Fitting an antibody to a charged helix on a Salinibacter nucleotidyltransferase

The surface covered by this antibody Fv lay mostly along a helix near the N-terminus of a nucleotidyltransferase from Salinibacter. Acidic and basic side chains lined the helix, with a proline-rich loop leading into it and a partly hydrophobic patch of strands alongside. All the structures and outcomes described here were predicted by computer, and none was measured in an experiment.

Target sequence: MSSASTKTARPPQEDRLAERIVERLEGRGVRKIILFGSRVWGEPYPDSDLDVLVILDEDGRSENSAEKGALYRQVSKPLRDLQREMPLDLIVHTEGMHRRFRERDSMFARKVLEEGEVIYENGD

Starting antibody: VH: EVTLKESGPALVKPTQTLTLTCTFSGFSLRKRPMTSGWIRQPPGKALEWLANISLLNNKYYNPSLKNRLTISKDTSKNQVVLTMTNMDPVDTATYYCARVKLGNFVVWGQGTMVTVSS VL: DIQMTQSPSSLSASVGDRVTITCLASEDIRNDLAWYQQKPGKAPKLLIYAADSLESGVPSRFSGSGSGTDYTLTISSLQPEDFATYYCQQNYSYPYTFGGGTKVEIK

Computed backbone of the complex, before any changes:
Amino acid sequence: MSSASTKTARPPQEDRLAERIVERLEGRGVRKIILFGSRVWGEPYPDSDLDVLVILDEDGRSENSAEKGALYRQVSKPLRDLQREMPLDLIVHTEGMHRRFRERDSMFARKVLEEGEVIYENGD
Amino acid sequence: EVTLKESGPALVKPTQTLTLTCTFSGFSLRKRPMTSGWIRQPPGKALEWLANISLLNNKYYNPSLKNRLTISKDTSKNQVVLTMTNMDPVDTATYYCARVKLGNFVVWGQGTMVTVSS
Amino acid sequence: DIQMTQSPSSLSASVGDRVTITCLASEDIRNDLAWYQQKPGKAPKLLIYAADSLESGVPSRFSGSGSGTDYTLTISSLQPEDFATYYCQQNYSYPYTFGGGTKVEIK
Repeated sequence: MSSASTKTARPPQEDRLAERIVERLEGRGVRKIILFGSRVWGEPYPDSDLDVLVILDEDGRSENSAEKGALYRQVSKPLRDLQREMPLDLIVHTEGMHRRFRERDSMFARKVLEEGEVIYENGD
Repeated sequence: EVTLKESGPALVKPTQTLTLTCTFSGFSLRKRPMTSGWIRQPPGKALEWLANISLLNNKYYNPSLKNRLTISKDTSKNQVVLTMTNMDPVDTATYYCARVKLGNFVVWGQGTMVTVSS
Repeated sequence: DIQMTQSPSSLSASVGDRVTITCLASEDIRNDLAWYQQKPGKAPKLLIYAADSLESGVPSRFSGSGSGTDYTLTISSLQPEDFATYYCQQNYSYPYTFGGGTKVEIK
């Protein structure tokens, strides 16, 4: 009996993880989630991170390092067990941080915003 | 609450191309992408998976039918579309679209019966 | 491809009976198994996912068990509305595959 085709037949981890990320974060003050990087744009290595940008539905919080750490943990905590399946490179923005990111208009910002895959957006 | 409804022709002639449309209600596919799939069931027979389109727009097809199937998403119409070429009487079945969550078909449309005959 | 062998293909039972349906995978599917109920003329309905997790709104008389290649759906006390055809499905790898179904009929 030939072995199972698990390595070639299994759904890419990205598809399964994207669904889980949305499941864990919807309803937690999240406005939008974007996946980007080599697993979305190119030919990833087997150990490549999944790059995730999360935009919170919040504009008024301070951008000092202690409050940025709290924002990061707000998003990373529900995702903790997923990190064991595939490393996540997580970026967290408030609406104000995201506005500034967009206004900088760097090559990175353009690529994320124009070529990233939106997997969740609050329905308004 | 998400609901799905299949639409397409009830009767198709052999060799023709079948196009089926799954219309989603209760949310926007553009703002809330989700994995969707198609399953068919010949009269009195078991279910057969046809195709999935992931929330990342990756497309997967049953290899026994791969050369005949195309799945796509039209977010402007809030629809997922399945095209199946070279229809044959053995393809007579009820066709379902479904929302997929981690490989489980969690919400199904009511199904549409497609008969292939001359 | 992972073949799913479901047994029995049909059974007759009375209201109140315990019913057991089995599903055998041709290789280890790591509990990536779902059970569906289908009534005549209706779309299937998800009952159990991940081998033993009950879908929301499904009565507690339904339960799933098993691991590896061997899986079981149990209805602890059959009710009139449970006469239907039941399908297992693996979602461990593409192509996703279903069992042949088990028709549960009233005796």

Residues are numbered sequentially along each chain, without an antibody numbering scheme. At the start, the heavy chain covered the helix and strands, while the light chain met the loop. Each design was made from the running best, initially this starting antibody.

In the model, light Y94K appeared to leave the antibody far worse at binding the target. Light Tyr94, in CDR-L3, had rested against target Pro11 and shared a backbone hydrogen bond with target Ala9. The mutant could not be placed reliably, but a flexible, charged lysine was plausibly a poor substitute for a flat ring against proline.

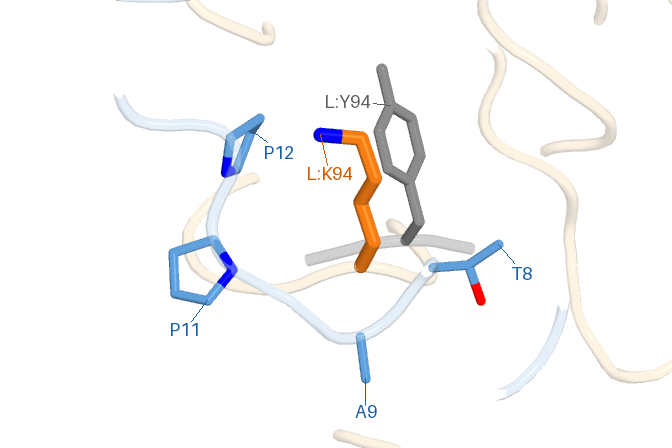
Light Y94K near target Thr8, Ala9, Pro11 and Pro12, with the old side chain in gray, the new one in orange and target residues in blue. Dashes in these pictures mark polar contacts in a single prediction; a bond that most other predictions lack is treated as absent in the text.

With light E27L, the predicted interface was about as good as that of the running best. Neither glutamate nor leucine at this CDR-L1 position kept a consistent contact with the target, which probably explained the indifference. The mutation was not kept.

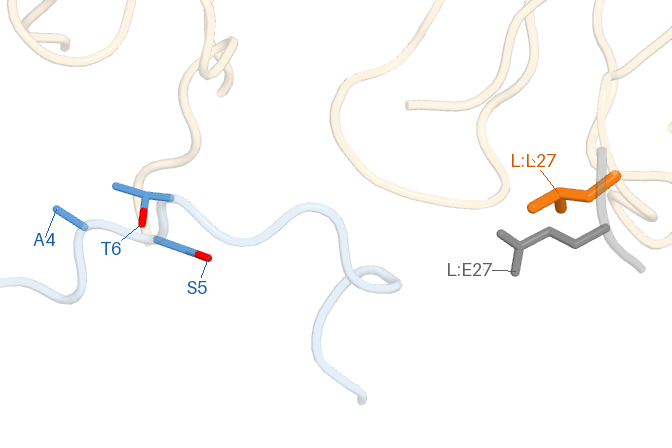
Light E27L with target Ala4, Ser5 and Thr6.

The design combining heavy T35Y, L56N and N57R was expected to bind far less avidly than the running best. Heavy Thr35, in CDR-H1, had hydrogen-bonded to target Glu19. In CDR-H2, heavy Leu56 had nestled among target Glu14, Ala18, Leu35 and Glu117, while heavy Asn57 only grazed that Glu117. No dependable arrangement of the complex emerged. Extra bulk at the threonine or lost hydrophobic packing could have hurt, but the effects could not be separated.

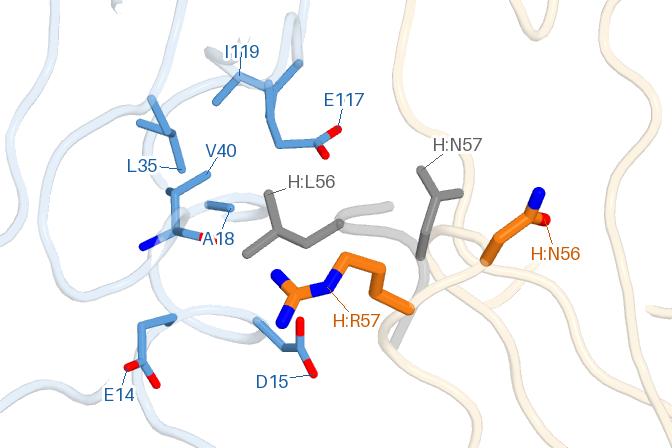
Heavy L56N and N57R, laid onto the earlier design's pose, near target Glu14, Ala18, Leu35 and Glu117.

Heavy L56F appeared to make modelled binding far worse. The leucine had sat where the target's helix met its strands, touching target Ala18 and Leu35. Phenylalanine preserved the hydrophobic character, yet the antibody's position became uncertain, suggesting that size and shape mattered here too.

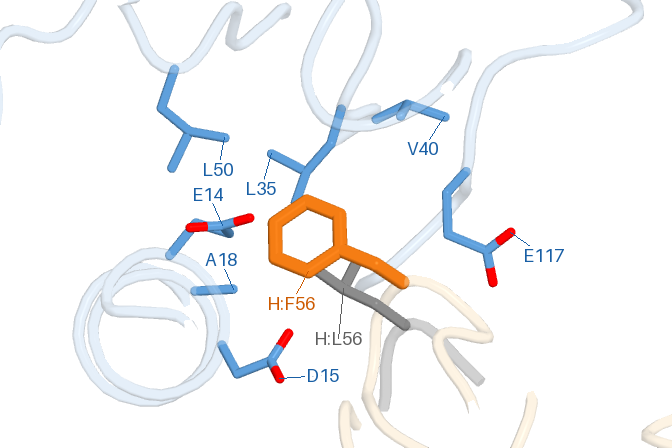
Heavy L56F among target Glu14, Ala18, Leu35 and Glu117.

For heavy S54K, Y60F and K101R together, the computed interface was far poorer than that of the running best. Heavy Ser54 and Tyr60, in CDR-H2, had both hydrogen-bonded to target Asp15, and the tyrosine also lay against target Pro12. Heavy Lys101, in CDR-H3, had only brushed target Glu19 and Glu23. The model found no convincing fit. Lysine might have been too long for the serine's place despite the attractive charge nearby, though this design isolated no cause.

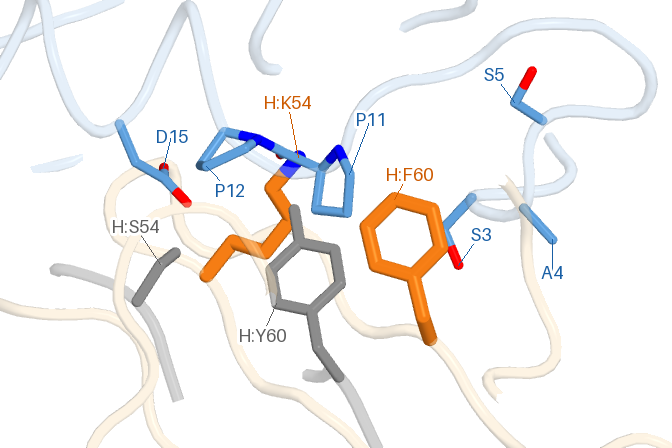
Heavy S54K and Y60F near target Pro11, Pro12 and Asp15.

The mutant carrying heavy L56F with light R30N and Y92D was predicted to hold the target much more weakly than the running best. Light Arg30 had made no lasting contact, whereas light Tyr92 had lain against target Arg10 and formed a backbone hydrogen bond with it. The new complex was too uncertain to interpret. Since heavy L56F had caused a large setback alone, the result said little about either light mutation.

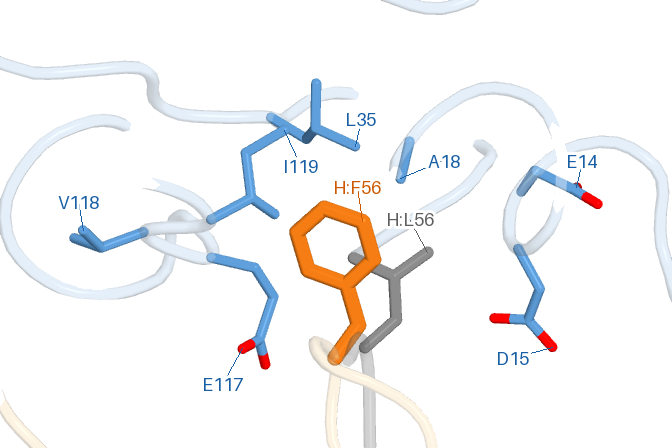
Heavy L56F, laid onto the earlier design's pose, with target Ala18, Leu35, Glu117 and Ile119.

In the model, light D32E appeared to leave the antibody better at binding, and this design became the running best. Light Asp32, in CDR-L1, had formed a salt bridge with target Arg10 in the loop. Glutamate paired instead with target Arg16 on the helix, presumably helped by its extra methylene of reach. Elsewhere, heavy Lys31 gained a hydrogen bond to the backbone of target Gly123.

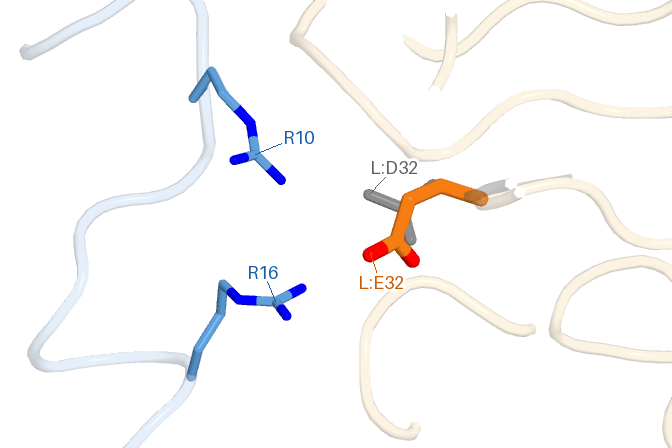
Light D32E with target Arg10 and Arg16.

The predicted interface for heavy L56Y was far worse than that of the new running best. There, the leucine had touched target Glu14, Ala18 and Glu117, while the tyrosine version had no trustworthy placement. As with phenylalanine, the likely lesson was that this site suited a compact, branched hydrophobic side chain.

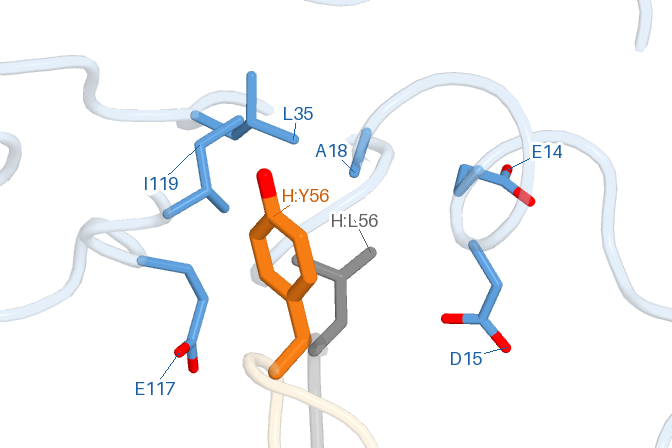
Heavy L56Y, laid onto the earlier design's pose, near target Glu14, Ala18, Leu35 and Glu117.

The heavy T35D mutant was expected to bind less avidly than the running best. Threonine's hydrogen bond to target Glu19 gave way to an aspartate pressed against that same glutamate. Repulsion between the negative charges was the probable cost, and the bond from heavy Lys31 to target Gly123 also disappeared. The threonine stayed.

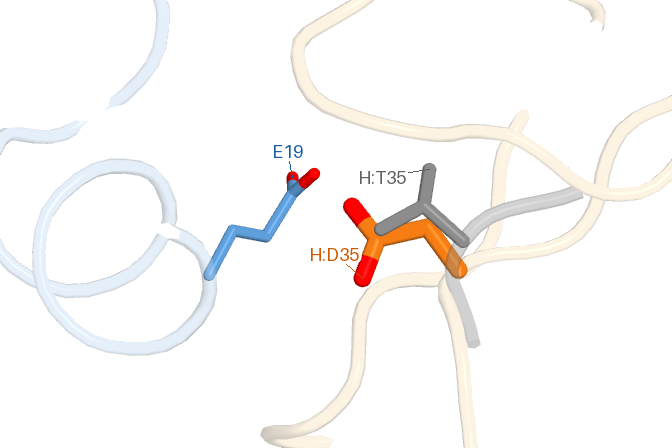
Heavy T35D beside target Glu19.

Heavy K101F appeared to improve modelled binding and was carried forward with light D32E. Where lysine had only skimmed target Glu19, phenylalanine settled against target Glu19 and Glu23. Glutamates have hydrocarbon stems beneath their charged tips, and a broad ring may have covered these better than a mobile lysine did. Target Arg16 also gained a backbone hydrogen bond with light Asn91 and a hydrogen bond with light Tyr96, although heavy Leu102 lost its packing against target Glu19.

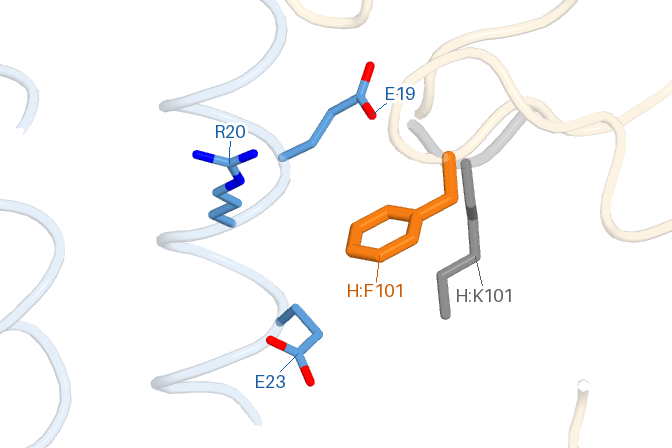
Heavy K101F with target Glu19, Arg20 and Glu23.

With heavy R32W, L55Y and L102H, the computed interface fell far below that of the running best. Heavy Arg32 had formed a salt bridge with target Glu26 and leaned on target Tyr120. Heavy Leu55 had spanned target Ala18, Glu19 and Ile119, while heavy Leu102 had touched target Arg16 and Arg20 and made a backbone hydrogen bond to target Glu19. The new rings may have crowded these sites, but the model settled on no clear complex, and no single mutation could be blamed.

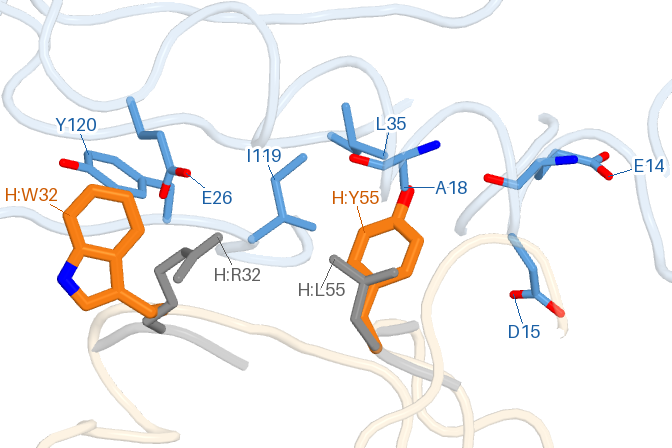
Heavy L55Y and R32W, laid onto the earlier design's pose, with target Ala18, Glu26, Ile119 and Tyr120.

The design with heavy Y60F and L102D plus light D52S was predicted to bind more avidly than the running best, and it took that place with all three mutations. Heavy Asp102 gave up the leucine's packing against target Arg16 but still touched target Arg20, now with a salt bridge. It also kept the backbone hydrogen bond to target Glu19, at the price of bringing like charges close.

Heavy Phe60 stayed against target Pro12 without the tyrosine's hydrogen bond to target Asp15, and light position 52 had no persistent contact before or after. New packing appeared between heavy Asn58 and target Asp15, heavy Phe101 and target Arg20, and light Tyr96 and target Pro11. The salt bridge was a plausible contributor, but the gain could be credited only to the combination.

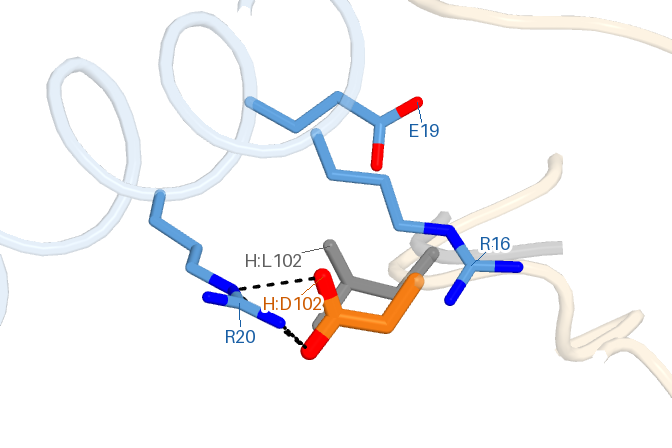
Heavy L102D with target Arg16, Glu19 and Arg20.

In the model, light Y96D appeared to leave the antibody worse at binding, and it was set aside. This CDR-L3 tyrosine had linked the target's loop and helix, resting on target Pro11 and hydrogen-bonding to target Arg16. Aspartate held neither contact. Although its charge complemented arginine, it was probably too short to reach.

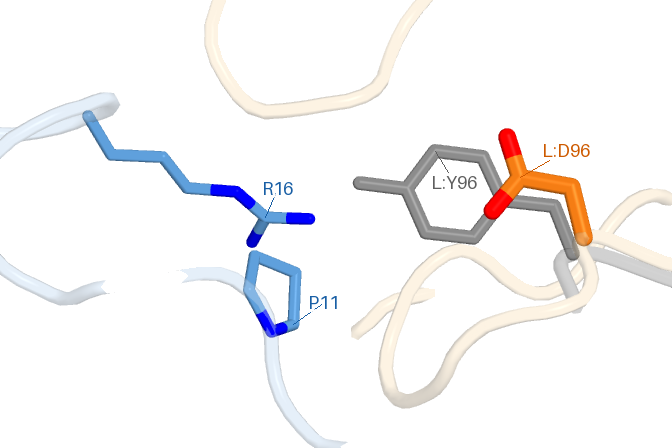
Light Y96D with target Pro11 and Arg16.

For heavy F101L and D102E with light S93D, the predicted interface was far worse than that of the running best. Heavy Phe101 had covered target Glu19, Arg20 and Glu23, heavy Asp102 had paired with target Arg20, and light Ser93 had made only glancing contact with the target's loop from Thr8 to Pro11. A smaller hydrophobic face or a longer acid might have spoiled the fit along the helix, but without a reliable structure the cause remained open.

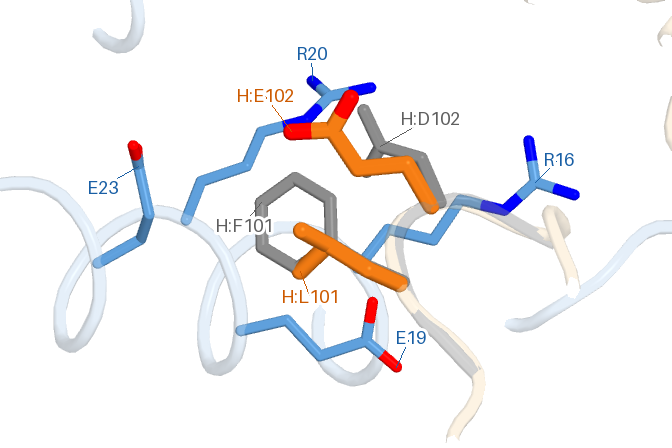
Heavy D102E and F101L, laid onto the earlier design's pose, with target Arg16, Glu19, Arg20 and Glu23.

The best design overall carried heavy Y60F, K101F and L102D with light D32E and D52S. It ranked far above the starting antibody in the predictions, and its interface was modelled with confidence.

Final antibody: VH: EVTLKESGPALVKPTQTLTLTCTFSGFSLRKRPMTSGWIRQPPGKALEWLANISLLNNKFYNPSLKNRLTISKDTSKNQVVLTMTNMDPVDTATYYCARVFDGNFVVWGQGTMVTVSS VL: DIQMTQSPSSLSASVGDRVTITCLASEDIRNELAWYQQKPGKAPKLLIYAASSLESGVPSRFSGSGSGTDYTLTISSLQPEDFATYYCQQNYSYPYTFGGGTKVEIK

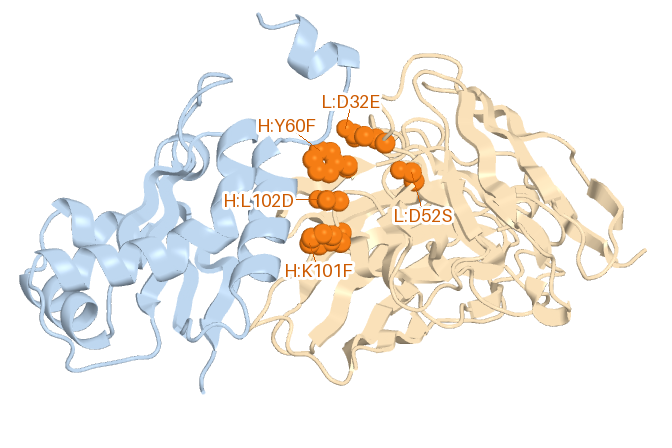
The whole final complex, with the target in pale blue, the antibody in pale orange and side chains that differ from the start as orange spheres.

Along the target's helix, the predictions favored an aromatic ring at heavy 101 over target Glu19, Arg20 and Glu23, and a glutamate at light 32, which reached both target Arg10 and Arg16 in the final complex. Aspartate at heavy 102 faced target Arg20, though it was favored only as part of a combination. Small, neutral polar residues supplied hydrogen bonds to the acids: heavy Thr35 to target Glu19, and heavy Ser54 and Asn58 to target Asp15.

Between helix and strands, the favored design kept leucines at heavy 55 and 56, with heavy Pro33 against target Ile119 and heavy Arg32 paired with target Glu26. Along the target's loop from Arg10 to Pro12, it used aromatic side chains at light 92, 94 and 96 and heavy 60. The predictions argued most directly against aromatic rings at heavy 56, an acid at heavy 35, and trading the tyrosines at light 94 or 96 for the charged residues tried. On this highly charged surface, they favored close packing, with charges placed where an opposite partner was within reach.